Student: Which surface of the target does this binder cover?

Tutor: A broad, loop-rich face of a DNA methylase N-4/N-6 domain-containing protein from Bacillota. All the structures and binding outcomes here come from computation, and none is measured.

Student: The target is: MIKIEETIYTVHRGTNSRLIKNVVDLYFKQGDSIADVTYGKGVFWKEINKSLYKIVGSDIKTGTDFRHLPYTSSTFCHSVIDPPYARITNLKGMVDCYNTTRFTTHKEIIKLYEEGLPELKRITKPGGYILCKCQDEVCGCRQKWSHIEIYDIALNLGLYAKDLFILVNDKMPKVLHKQQHARKLHSYLWVFQNN

The starting 81-residue minibinder is: GEFDFSEDAAYVIYMAVYYASEYMKRYNIYGDKEDFEKAAEIIREVLEYAQEYGLDASYVFSYFDDDDEEDAEELRRYIQQ

Structure prediction before any mutation:
């Protein structure tokens, strides 16, 4: 838990929007330009005074594919990506996760980062930050360590892994009977630095 | 079925809401109506599932992240109409 006037730690309890506020307070300067290439409803920015920054939101719905961004190189101070993890198609698949079919594979989700991060590197100024939201998965009864795979993608692009934040979800249900396995409570935010 | 009622029911509901939220995120980014309808399908299925165990709609919707309040409201309106 982070309080006003206290040290920002890498483990945060709460929401993405509060985590993003803390990261912005730590790493961004007033007036900085930011490309959010998976903008949607802009929920990341709910706790940010948007008049203090130049936030340019885009997504495929509004005509911009983050795999082929229409911006020239080094246009933005910072950039943000948070691809959707919409892999399960029905309740049966969720209940039967160890027997899940291969409609949407972990590889397809990782491919979004493989194709998106080069474009984010291109449009982000040297020394600027690239924020990459992600989470680990369980597919076919096996752990998929997405945050490590994304680290490797970023390293291969020459990005520096400046920080890794953990967001803890407060809404995990109580288990009334003996657990069969540990439950995931968290997601990650990578802070990569260009050049 | 496949799970003990109290241990797995809460987790199934949690995971259903999680994936419905991810479909809503994709819908908000891509604009494909099929993603919205899939999210609604997931929520309809888990509401029926929850009802078998005496858990009401407010319990299910409580699993939406606070940041996703608008998405949750859109789904609730669609399903209840």
């Amino acid at each position: 838990m982070i309080k006003i006037e206290e040290t920002i730690y890498t483990v945060h309890r709460g929401t993405n929007s509060r985590l993003i506020k803390n990261v912005v307070d730590l790493y961004f300067k007033q007036g900085d330009s930011i490309a959010d290439v998976t903008y949607g409803k802009g929920v990341f920015w709910k706790e940010i005074n948007k008049s203090l920054y130049k936030i340019v939101g885009s997504d495929i719905k509004t005509g911009t594919d983050f795999r082929h961004l229409p911006y020239t190189s080094s246009t933005f101070c910072h950039s943000v990506i948070d691809p959707p993890y919409a892999r399960i198609t029905n309740l049966k698949g969720m209940v039967d996760c160890y027997n899940t079919t291969r409609f949407t594979t972990h590889k397809e989700i990782i491919k979004l980062y493989e194709e998106g991060l080069p474009e984010l590197k291109r449009i982000t100024k040297p020394g600027g930050y690239i924020l990459c939201k992600c989470q680990d998965e369980v597919c076919g009864c096996r752990q998929k360590w997405s945050h490590i795979e994304i680290y490797d993608i970023a390293l291969n692009l020459g990005l520096y892994a400046k920080d890794l934040f953990i967001l803890v979800n407060d809404k995990m249900p109580k288990v009334l009977h003996k657990q069969q396995h540990a439950r995931k409570l968290h997601s990650y935010l990578w802070v990569f630095q260009n050049n | 079925g496949e799970f003990d009622f109290s241990e797995d029911a809460a987790y199934v509901i949690y995971m259903a809401v999680y994936y419905a939220s991810e479909y809503m995120k994709r819908y908000n980014i891509y604009g494909d109506k099929e993603d919205f309808e899939k999210a609604a399908e997931i929520i309809r299925e888990v509401l029926e599932y929850a009802q078998e165990y005496g858990l009401d709609a407010s319990y299910v919707f409580s699993y939406f992240d606070d940041d996703d309040e608008e998405d949750a409201e859109e789904l609730r309106r669609y399903i209840q109409q």

What does S6A+D67S do to the binder in the first round?

Tutor: It is predicted to bind far worse. Binder D67 hydrogen-bonds to target N16 and S17 and forms a salt bridge with K46, all of which serine loses. Since binder S6 only grazes the target, D67S is the likelier cause. The start remains the running best.

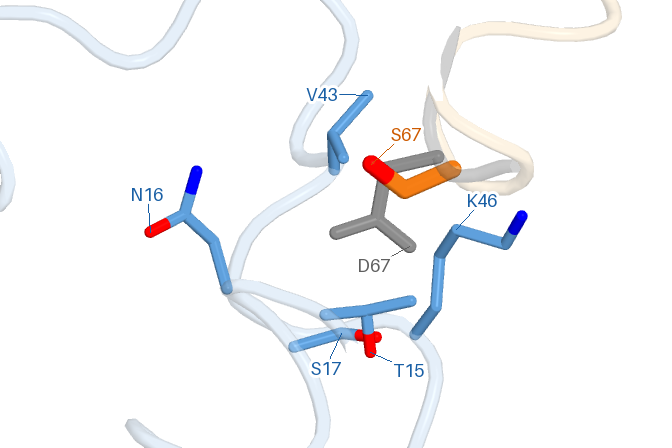
D67S beside target T15, N16, S17 and K46, with the old side chain gray, the new one orange and target residues blue. In every panel, a dashed line is a polar contact in that particular model; the description keeps to bonds found in a majority of the models.

Student: What about S6M+M15D+K25Q+Q51E?

Tutor: Predicted binding is worse. Neutral glutamine gives up K25's salt bridge to target D82 and its hydrogen bond to the P83 backbone, and the binder shifts. A new salt bridge from binder D15 to target R183 apparently cannot compensate.

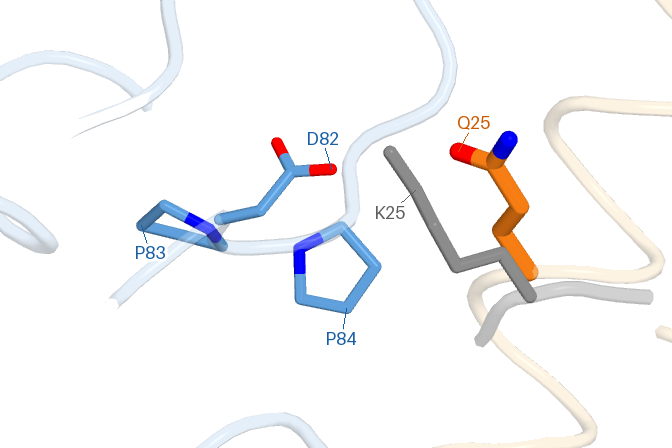
K25Q beside target D82, P83 and P84.

Student: And E2G+Y14M+E22L+Y30W?

Tutor: This is also predicted to bind worse. Tryptophan reaches further, to target R67 and L112, but two other first-helix swaps remove hydrogen bonds: Y14M to target N169, and E22L to the target's Y85 backbone. Those losses may outweigh the larger ring's contacts.

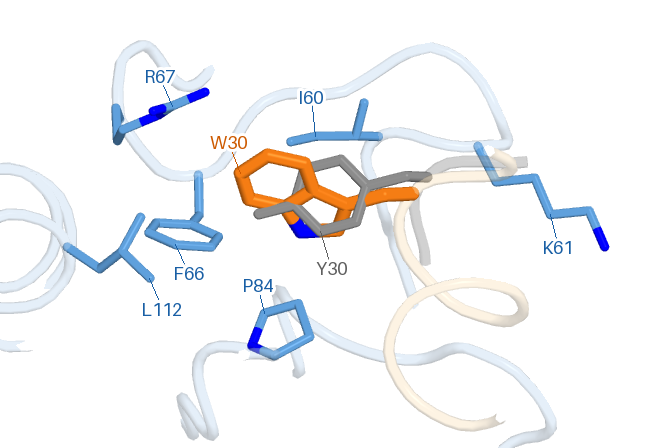
Y30W among target I60, R67, P84 and L112.

Student: How does E22V+I29M fare?

Tutor: Far worse, by prediction. Valine still lies against target Y85 and A86, but its side chain cannot hydrogen-bond. Methionine keeps I29's backbone bonds to target I60 and K61 and adds contact with P84. Binder K25 and N28 also lose hydrogen bonds, so the swaps may unsettle this end of the first helix.

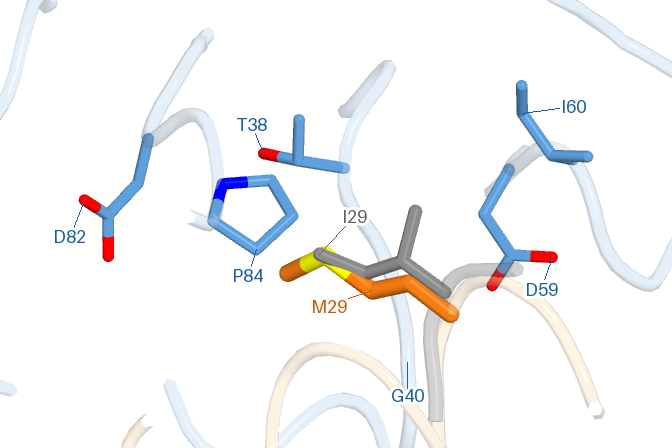
I29M among target T38, D59, I60 and P84.

Student: What happens with F5P+K25H?

Tutor: The pair is predicted to bind better and becomes the running best. Proline meets target M94, where phenylalanine had no lasting contact. Histidine trades the salt bridge with target D82 for a hydrogen bond to its backbone. The binder repositions, and its E22 leaves target Y85 for a salt bridge with R87. Either swap could be responsible.

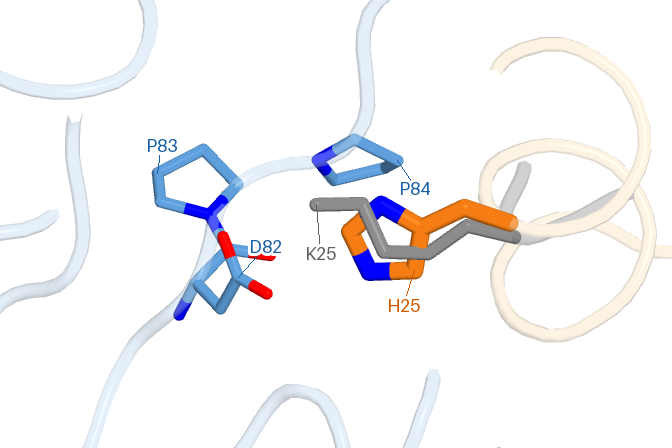
K25H beside target D82, P83 and P84.

Student: On that design, what does D8Y+H25I+Y30R+D67Y do?

Tutor: It is predicted to bind far worse. The binder cannot be placed reliably, so there are no new contacts to interpret. Removing the polar side chains that bond to target D82, S17 and K46 is a plausible cause.

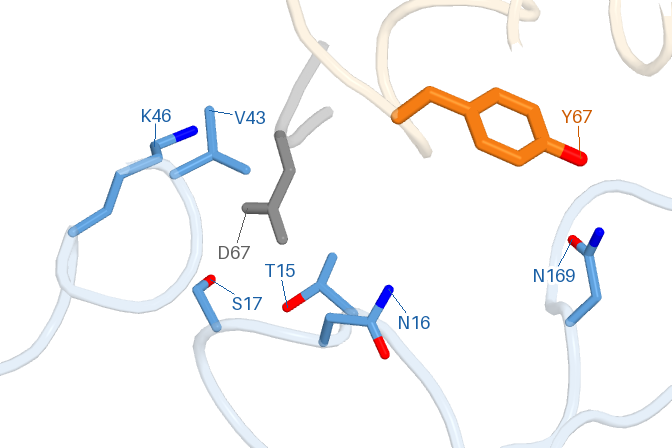
D67Y laid onto the earlier design's pose, near target T15, S17 and K46.

Student: And G1Y+Y30S?

Tutor: The prediction is worse binding. The ring of binder Y30 rests on target I60 and P84, whereas little serine only brushes I60 and K61. Binder position 1 hardly engages either way, so the lost nonpolar contact probably matters more.

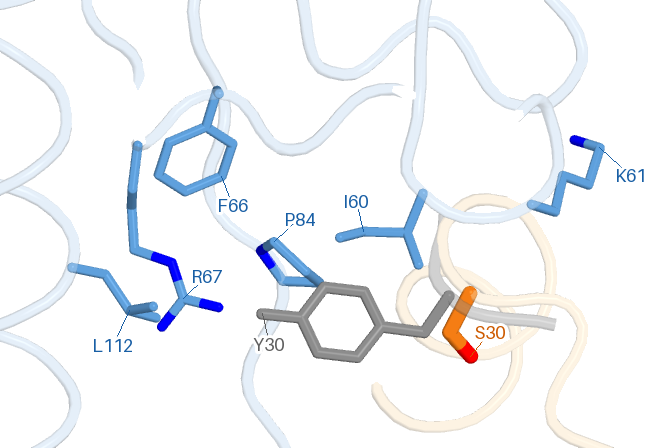
Y30S near target I60, K61 and P84.

Student: What comes of Y19F+N28D+D35T+D67E?

Tutor: Binding is predicted to be far worse. Binder D28 gains a salt bridge to target K41, but D35T loses one to target R102. The longer acid at binder position 67 loses the target's K46 salt bridge and S17 hydrogen bonds, suggesting that charge alone is insufficient. The binder also shifts, moving its residue 19 from target T89 and L91 to M94 and R102.

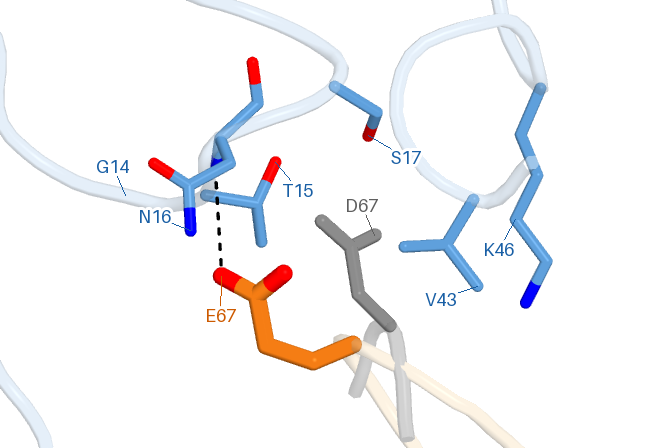
D67E beside target T15, N16, S17 and K46.

Student: How about G31D+D71W?

Tutor: That is predicted to bind far worse, with no dependable placement. Tryptophan cannot replace D71's salt bridge to target K41, and losing glycine might strain the binder's loop, but both explanations are inferences.

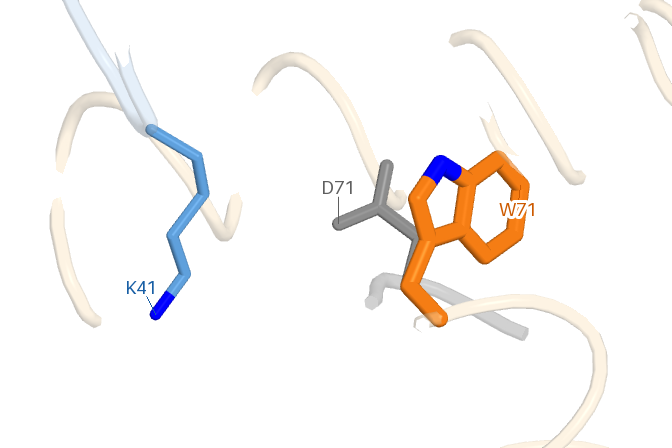
D71W beside target K41.

Student: What does P5I+H25R give?

Tutor: Far worse predicted binding. Arginine keeps the backbone bond to target D82 and adds a salt bridge, yet isoleucine loses proline's contact with target M94. The binder moves, losing hydrogen bonds to target R87 and K41. Pairing charges with D82 seems not to be enough.

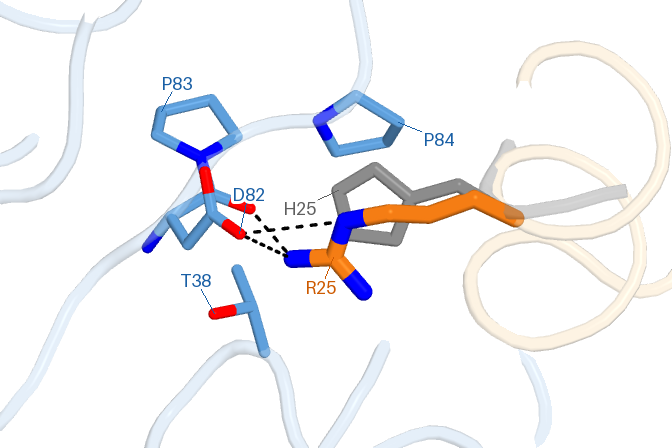
H25R near target T38, D82 and P84.

Student: And V12E+Y19L+Y23F+Y63R?

Tutor: This set is predicted to bind better, and all four swaps join the running best. Binder E12 hydrogen-bonds to the target's K92 backbone, replacing valine's contact with target M94. Binder L19 sits against target T89 and F103, while binder F23 holds target A86 and R102 without the hydroxyl. Y63R gives up contact with target P173. No single swap can take the credit.

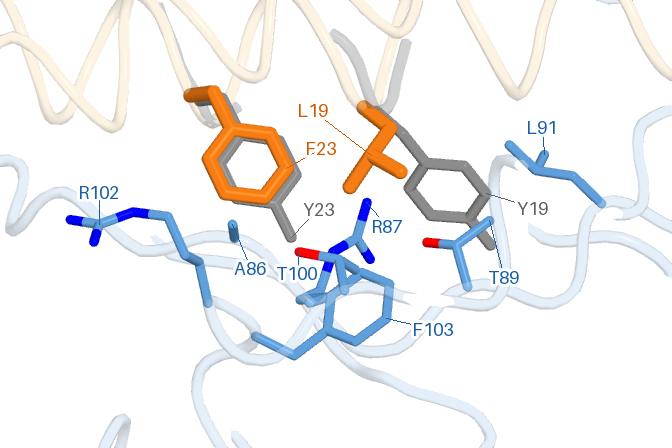
Y23F and Y19L among target A86, T89, R102 and F103.

Student: What follows from K38I+V46A?

Tutor: Predicted binding is better, so both second-helix swaps carry forward. Isoleucine leans on target R102, where lysine made no stable contact; removing a positive charge near that arginine may help. Alanine largely lets go of target M94. Elsewhere, binder L19 reaches target L91, and binder H25 adds a hydrogen bond to target D82.

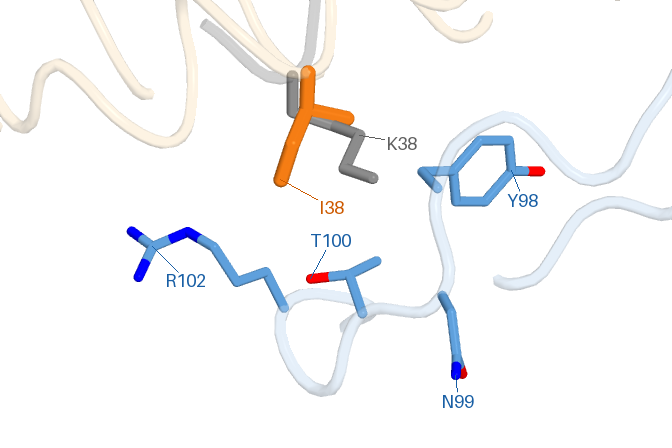
K38I near target Y98, T100 and R102.

Student: How does the round with S62E+F64W go?

Tutor: It is predicted to bind about the same, and the running best stands. Binder position 62 loses its backbone bond to target K171, while either ring at binder position 64 merely skims that lysine. Gains and losses elsewhere may cancel.

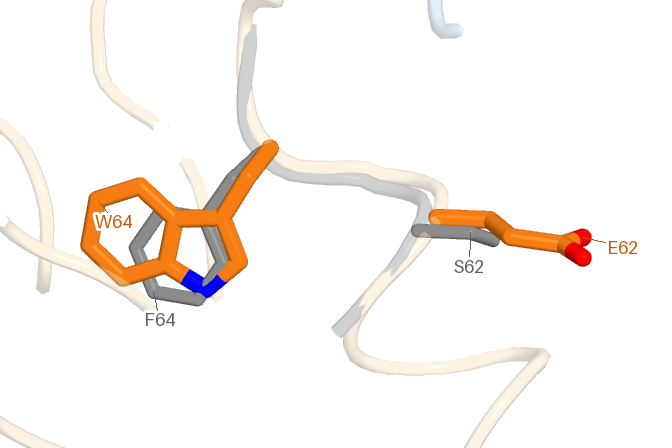
S62E and F64W, with no target residue close enough to be drawn.

Student: What about A10Q+N28H?

Tutor: Predicted binding is essentially unchanged, so neither is kept. Glutamine touches target P173 as alanine does. Histidine stays against target K41 but loses the hydrogen bond to it, while its backbone bonds to target K61, possibly an even trade.

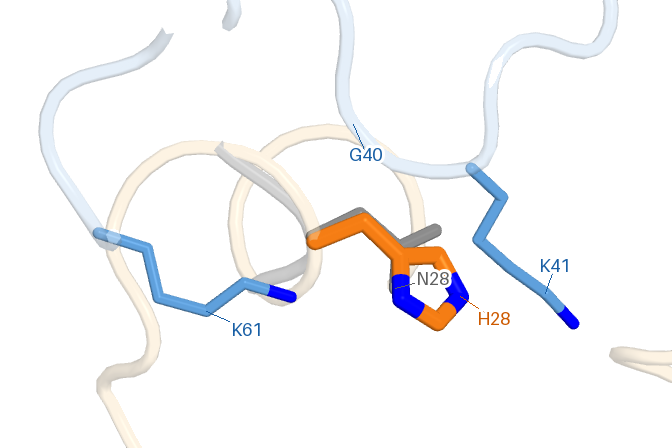
N28H beside target G40, K41 and K61.

Student: And I13V+F23L+D32L+E45L?

Tutor: The prediction is about level with the running best, which stays. Binder L23 retains target A86 but exchanges R102 and F103 for T101. D32L drops a salt bridge to target R102, and E45L moves from target C97 to V95. The new contacts may offset the losses.

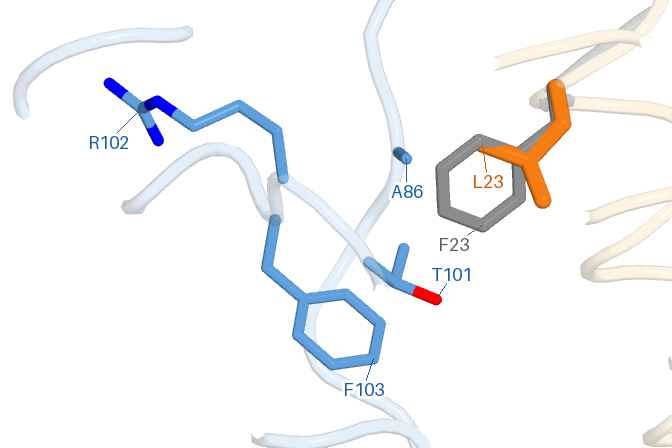
F23L among target A86, T101, R102 and F103.

Student: Which design is best overall?

Tutor: The one carrying F5P+V12E+Y19L+Y23F+K25H+K38I+V46A+Y63R, which is predicted to bind far better than the start: GEFDPSEDAAYEIYMAVYLASEFMHRYNIYGDKEDFEIAAEIIREALEYAQEYGLDASYVFSRFDDDDEEDAEELRRYIQQ

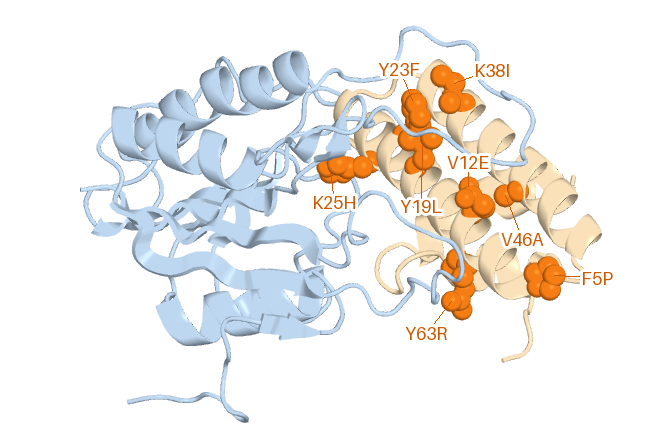
The whole final complex, with the target pale blue, the binder pale orange and side chains that differ from the start as orange spheres.

Student: So what does this target want from a binder?

Tutor: The predictions favor a first helix that mixes nonpolar contact with well-placed hydrogen bonds. That means histidine at 25 facing target D82, glutamate at 22 facing target R87, and isoleucine at 29 with a ring at 30 beside target I60 and P84. Binder Y11, Y14 and Y18 bond to target R183, N169 and Q135, while binder E12, L19 and F23 line the target loop from A86 to F103. Because swaps come in groups, these individual preferences are inferred.

Beyond that helix, the predictions favor acids near target K41 and R102, isoleucine at binder position 38, and the short aspartate at 67. Binder positions 10, 62 and 64 look tolerant. Designs that replace D67, shrink Y30, make position 22 nonpolar or put glutamine, isoleucine or arginine at 25 are all predicted to bind worse, so those are swaps to avoid, even when a new salt bridge comes with them.